A nanobody against a MoaD/ThiS family protein from Nevskia

The surface covered by this nanobody was a patch of strands and neighbouring loops on a MoaD/ThiS family protein from Nevskia, where hydrophobic side chains lay beside acidic ones. Every structure described here was predicted, and every binding outcome was inferred from those predictions without being measured.

Target sequence: MSYIGTMRITVECYGASQRWCGAELVSLDLGETATVADALGRLAERYPELALRRDTVAVAIGDEIVASGRTLAEDERIALIPPVSGG

Starting binder sequence: EVQLLESGGGEVQPGGSLRLSCAASGFTFSSSAMSWYRQAPGKQREWVSTILSGFNILYAESVKGRFTISRDNAKNTLYLQMSSLRAEDTAVYYCAKLLIRDGLIRLEYVDYWGQGTLVTVKP

Structure prediction before any mutation:
């Protein structure tokens, strides 16, 4: 399982996460049964600023704010929604 | 008793700006997810923007870059700063408290609605 990337997702980076990831969109190759938590873990390995703030980031798929255990599917697009400074 | 009281609507020229406010009472505002919706004449009510208790913010594509949602938890108030207004933004704007169920939030799951405030962008 760990060596065969059979699923690709797109991560849409909003707000401050664009700076953390250096891009508006990031592609990830994940295992067949990967969850949102797995995607965040892979991103945290690449992007230290995200790793430091992981617990503050909301993840959206379509019209839904999803929990970290949500299973991902091929070609799914997830949005990283970091908090915005209030002022 | 939960209350959501919108204000700040009015008439504005195209390209203009308005700031909407929503005074909230009867619940713990600081732990709530809050949204703005709008309903144009003859159309269904549509989602505009959501701000979570952690200040995570989402916008409908049609308003990104023009509208800014914010909250002041000390004043129990939700805001919508609207700029670059267009005729298509004419609508009654509603403050909404979202339902949080088992830690899950769906943007269409509204727990309580305000009565609305009218925004008219003149042609």
């Amino acid at each position: 399982m760990s060596y065969i990337g059979t699923m690709r997702i797109t991560v849409e980076c909003y707000g401050a996460s664009q700076r953390w990831c250096g891009a508006e969109l990031v592609s990830l190759d994940l295992g067949e049964t990967a969850t949102v938590a797995d995607a965040l873990g892979r991103l945290a390995e690449r992007y230290p600023e995200l790793a430091l703030r992981r617990d503050t980031v909301a993840v959206a798929i379509g019209d839904e704010i999803v929990a970290s255990g949500r299973t991902l599917a091929e070609d799914e697009r997830i949005a990283l929604i970091p908090p915005v400074s209030g002022g | 008793e939960v209350q959501l009281l919108e204000s700040g609507g009015g008439e504005v020229q195209p390209g203009g700006s308005l700031r909407l406010s929503c005074a909230a009472s009867g619940f713990t505002f600081s732990s709530s997810a809050m949204s703005w919706y709008r309903q144009a004449p003859g159309k269904q009510r549509e989602w505009v923007s959501t701000i979570l208790s952690g200040f995570n913010i989402l916008y409908a594509e049609s308003v990104k870059g023009r509208f800014t949602i914010s909250r002041d938890n000390a004043k129990n108030t939700l805001y919508l700063q609207m700029s670059s207004l267009r005729a298509e933004d004419t609508a009654v704007y509603y403050c909404a408290k979202l339902l949080i169920r088992d830690g899950l939030i769906r943007l269409e799951y509204v727990d309580y609605w305000g009565q609305g405030t009218l925004v008219t962008v003149k042609p």

Residues are numbered sequentially along each chain, without an antibody numbering scheme. The starting binder met the target through two loops, CDR2 and CDR3. Each step made one mutation in the best design so far and was compared with that design.

Step 1. The sequence containing I105L, in CDR3, was predicted to bind the target more loosely. Binder I105 had packed against target I65 and shared a backbone hydrogen bond with it, whereas the leucine variant could not be placed with confidence. Leucine is similarly hydrophobic but branches farther from the backbone, so shape may have mattered. Isoleucine stayed.

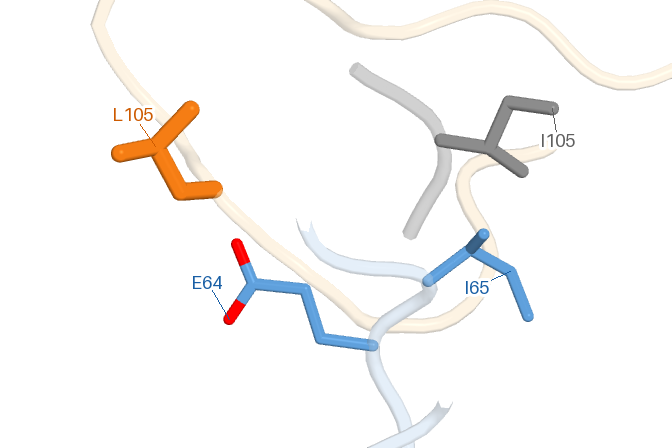
I105L, with the variant laid onto the earlier pose, showing the old side chain in gray, the new one in orange and target E64 and I65 in blue. Dashes in these pictures mark polar contacts in a single prediction; the text follows the consensus of the predictions, so the two can differ.

Step 2. Under E108S, in CDR3, the predicted affinity moved upward. Binder E108 had held a negative charge close to target D63, which is also negative. The small, neutral serine only grazed that aspartate, so the gain probably came from relieving repulsion. E108S was carried forward.

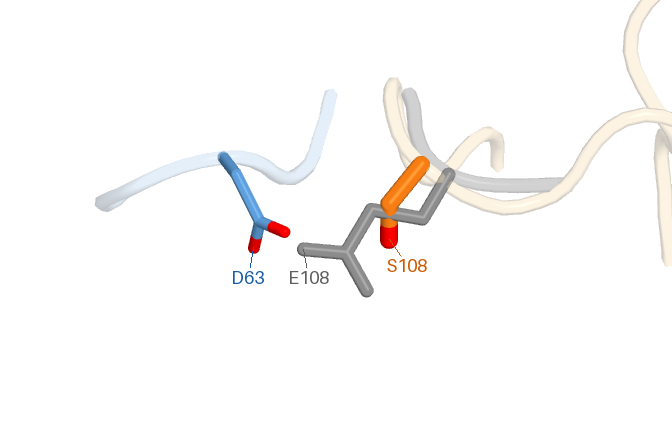
E108S in the binder, shown with target D63.

Step 3. The Y109N variant of the binder gained predicted affinity. This CDR3 position made no consistent contact with the target as either tyrosine or asparagine, so the contacts did not explain the result. Y109N joined E108S in the best design so far.

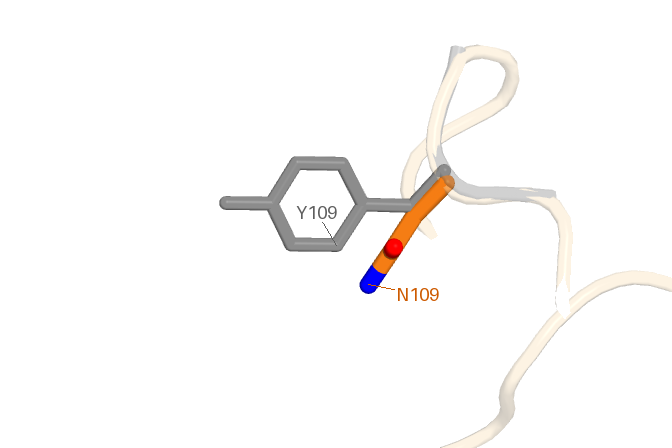
Y109N in the binder, with no target residue close enough to be drawn.

Step 4. For the N56I variant, in CDR2, the computed affinity declined sharply. Binder N56 had hydrogen-bonded to the backbone of target T56 and I81 while resting against target A58. With isoleucine, no reliable binding arrangement emerged. A hydrocarbon side chain cannot supply the hydrogen bonds of an amide, which was a likely cause. Asparagine was retained.

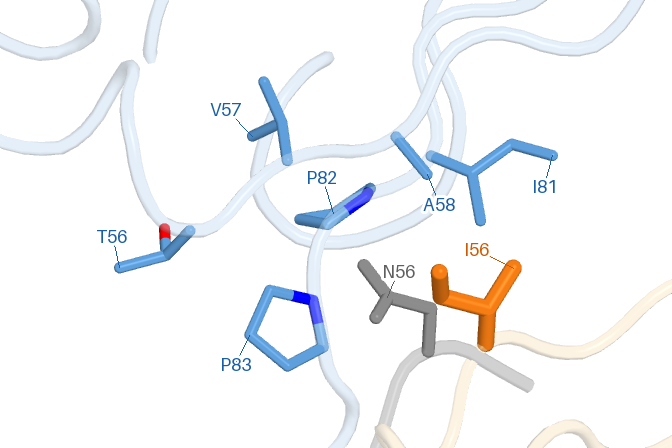
N56I in the binder, with target T56, A58, I81 and their neighbours.

Step 5. The sequence containing N56G was predicted to bind far more loosely. Glycine removed the side chain that had reached the target's backbone and touched its A58, and the binder's placement became uncertain. Since glycine adds no bulk, crowding alone seemed unlikely to explain the losses at this position. The mutation was dropped.

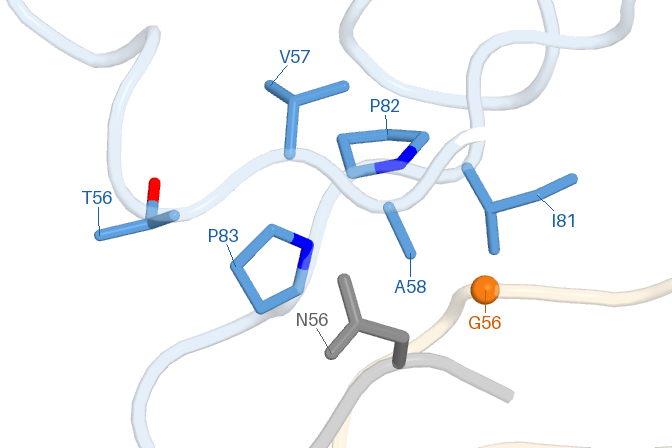
N56G in the binder, with target T56 to A58 and I81 to P83.

Step 6. Under N56V, the modelled affinity moved steeply downward. Valine is closer to asparagine in size, but it offered no polar group to the backbone of target T56 and I81, and the model again gave no dependable complex. All three replacements pointed to a need for the amide's hydrogen bonds, and binder N56 remained.

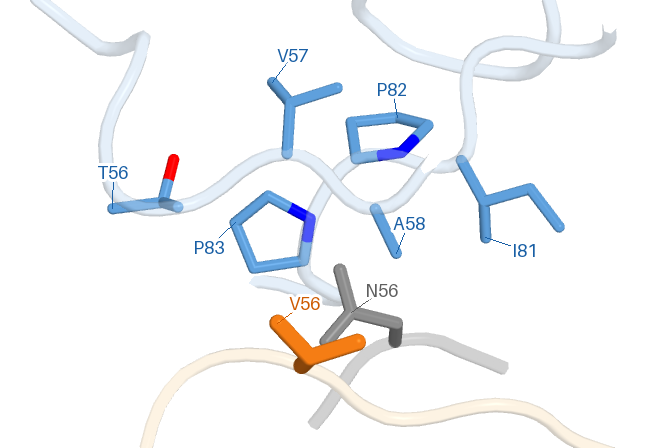
N56V in the binder, near target T56, A58 and I81.

Step 7. The S108G variant roughly kept its predicted affinity. Serine had only brushed target D63, and glycine made no lasting contact. This suggested that the serine side chain contributed little of its own, consistent with charge removal explaining step 2. The best design so far kept S108.

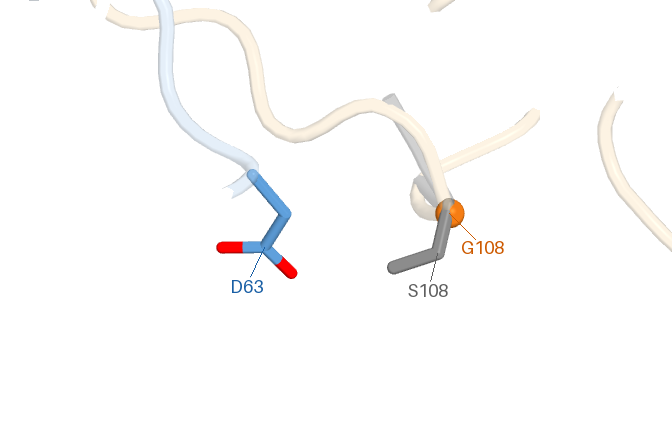
S108G in the binder, shown with target D63.

Step 8. For the I105V variant, the predicted affinity declined. Valine preserved both the backbone hydrogen bond and the packing with target I65. Elsewhere, binder L58 lost its packing on target I65, and binder L104 exchanged contact with target E64 for target A67. Binder N56 gained packing on target I81, and binder S108 gained a hydrogen bond to target D63. Shortening the side chain by one carbon may have let the interface settle into a poorer fit, so I105 stayed.

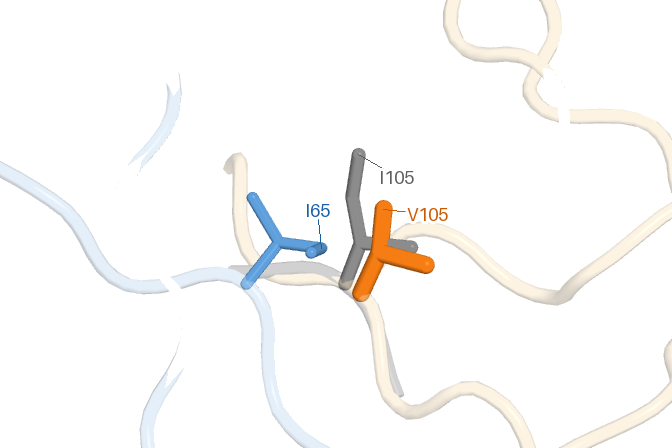
I105V in the binder, shown with target I65.

Step 9. The sequence containing I57R, in CDR2, was computed to bind much more loosely. Arginine still lay against target V84, as isoleucine had. Binder S108 gained a hydrogen bond to target D63, while binder L104 lost its packing on target V66 and binder R106 lost a salt bridge to target D63. These shifts did not clearly account for so large a drop, but a long, charged side chain was plausibly a poor partner for hydrophobic valine. I57 was kept.

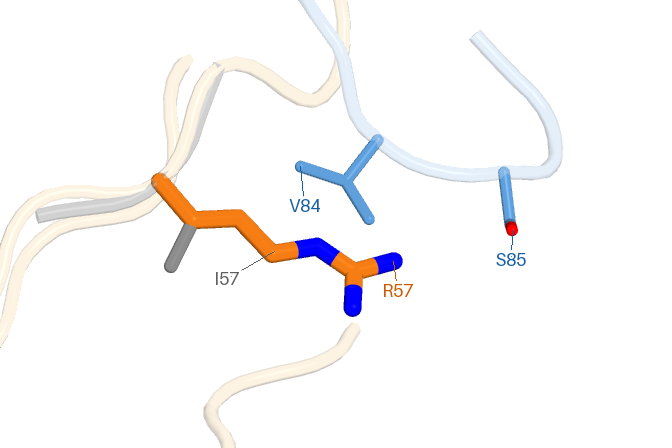
I57R in the binder, with target V84 and S85.

Step 10. Under I105T, the expected affinity fell a long way. Isoleucine's packing and backbone bond with target I65 gave way to a complex too uncertain to interpret. Threonine branches at the same carbon as isoleucine, but it is smaller and carries a hydroxyl, which probably suited this nonpolar contact badly. The mutation was set aside.

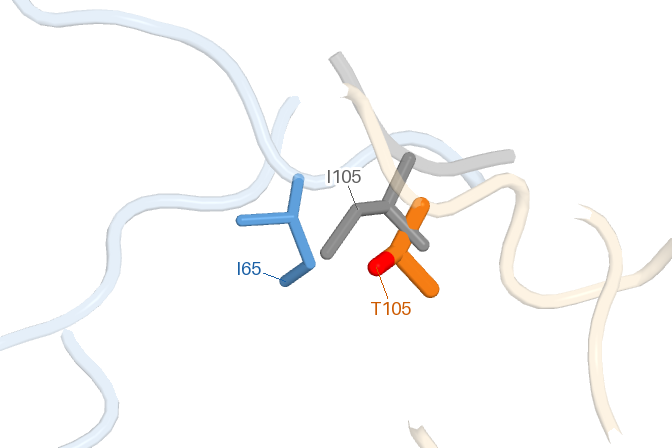
I105T in the binder, shown with target I65.

Step 11. The S108Y variant of the binder gained modelled affinity. Where serine had scarcely reached target D63, tyrosine packed against it, although the salt bridge from binder R106 to that aspartate was lost. The broad ring may have added useful contact without restoring a negative charge. The best design so far now carried Y108 and N109.

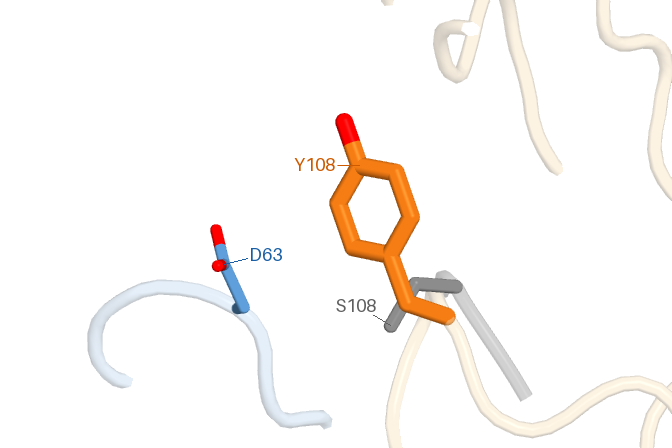
S108Y in the binder, shown with target D63.

Step 12. For the G54S variant, in CDR2, the predicted affinity declined greatly. Glycine had lightly touched target P83, whereas serine made no stable contact and the binder shifted on the target. Glycine fits tight spaces and allows backbone angles that other residues disfavor, and either property could have mattered here. G54 was retained.

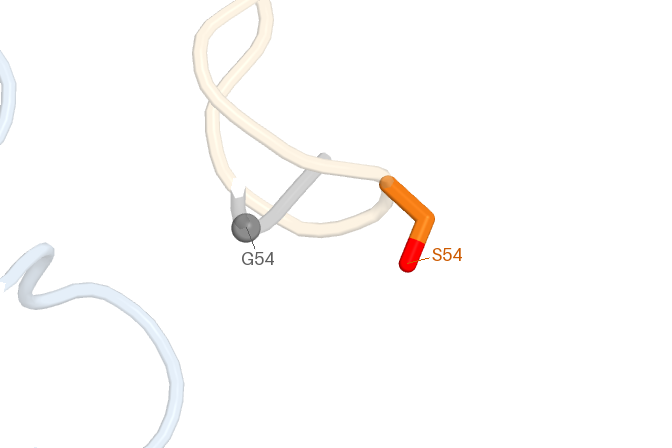
G54S, with the old binder laid onto the new pose and no target residue close enough to be drawn.

Step 13. The sequence containing I105F was predicted to bind far more loosely. The model no longer settled on a trustworthy pose, leaving the old contacts with target I65 in doubt. Phenylalanine is hydrophobic, but its rigid ring may have been too large to fit beside the paired backbones. Isoleucine again stayed.

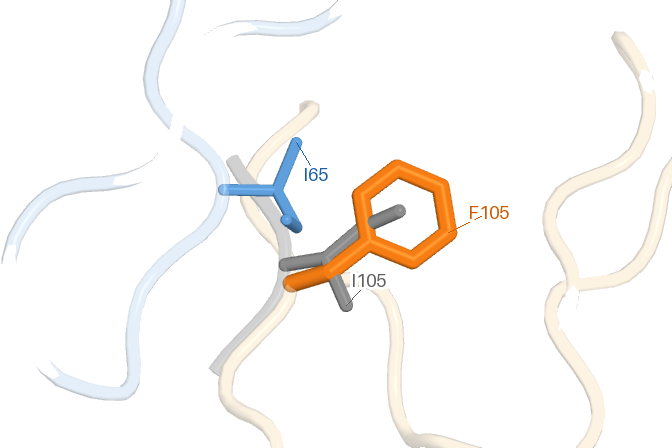
I105F in the binder, shown with target I65.

Step 14. Under F55G, in CDR2, the computed affinity moved sharply downward. Binder F55 had formed a backbone-to-backbone hydrogen bond with target V84, and the variant could not be positioned reliably. Glycine can in principle make the same bond, so the loss may have reflected a floppier loop or missing support from the ring. F55 was kept.

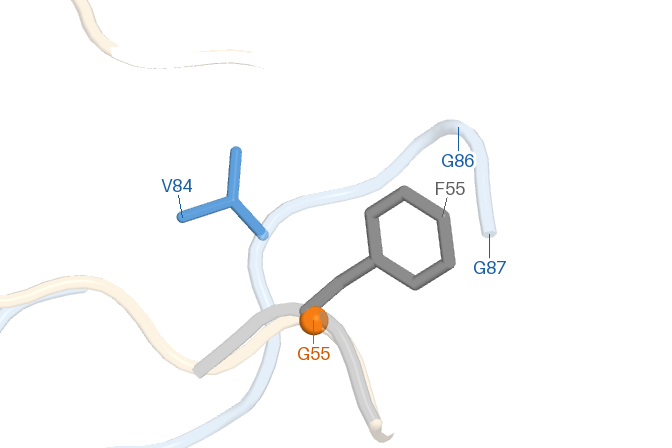
F55G, with the variant laid onto the earlier pose beside target V84, G86 and G87.

Step 15. The G54M variant lost a great deal of predicted affinity. Glycine had sat just within reach of target P83, while methionine left the binding geometry unresolved. With both a small polar side chain and a long nonpolar one disfavored, this position seemed to need glycine's compactness or backbone freedom. The mutation was discarded.

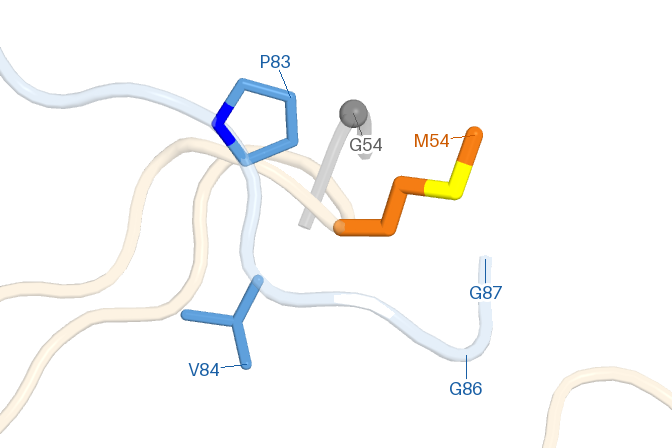
G54M, with the variant laid onto the earlier pose beside target P83, V84, G86 and G87.

Step 16. For the T50E variant, in CDR2, the expected affinity declined steeply. Threonine had made only glancing contact with target I65, and the glutamate variant yielded no convincing complex. A longer, negative side chain may have been hard to accommodate beside a hydrophobic residue on an otherwise acidic stretch of the target. T50 stayed.

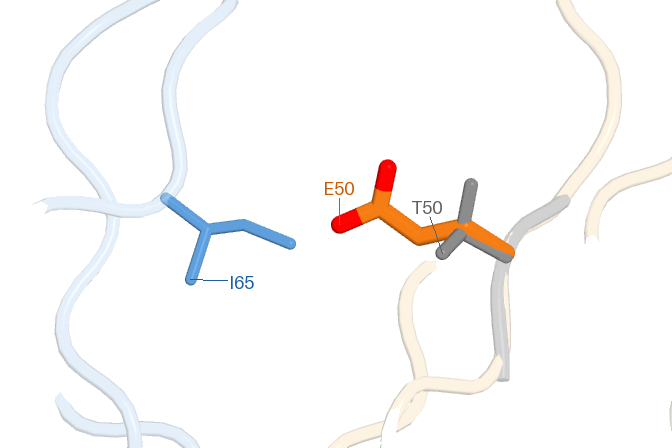
T50E, with the variant laid onto the earlier pose beside target I65.

The best design overall was the one from step 11, which differed from the start by E108Y and Y109N. It was predicted to bind far better than the starting binder, and its interface was modelled with confidence.

Final binder sequence: EVQLLESGGGEVQPGGSLRLSCAASGFTFSSSAMSWYRQAPGKQREWVSTILSGFNILYAESVKGRFTISRDNAKNTLYLQMSSLRAEDTAVYYCAKLLIRDGLIRLYNVDYWGQGTLVTVKP

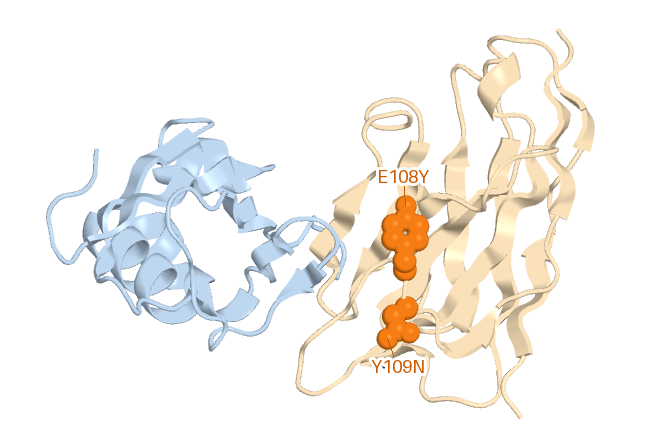
The whole final complex, with the target in pale blue, the binder in pale orange and the side chains that differ from the start as orange spheres.

The predictions favored a binder that hydrogen-bonded to the target's backbone and surrounded those bonds with well-fitted nonpolar side chains. In CDR3, binder I105 and L107 paired with the backbone of target I65 and D63, respectively. Isoleucine was preferred at 105 over leucine and valine, and strongly over threonine and phenylalanine. Binder L52 and L58 also covered target I65, binder L104 lay against target E64 and V66, and binder R106 formed a salt bridge with target E64, though these four positions and L107 were never varied. Beside target D63, binder position 108 did better uncharged, and best as tyrosine among the residues tried. Asparagine was preferred to tyrosine at 109 for reasons that remained unclear.

In CDR2, the predictions favored glycine at 54, phenylalanine at 55, an asparagine at 56 to bond with the backbone of target T56 and I81, and a hydrophobic isoleucine at 57 against target V84. They argued against adding a side chain at 54, stripping the ring from 55, removing the amide at 56 or reshaping 105. They also argued against placing a negative charge beside target D63, or charged side chains at binder positions 50 and 57, which faced hydrophobic parts of the target.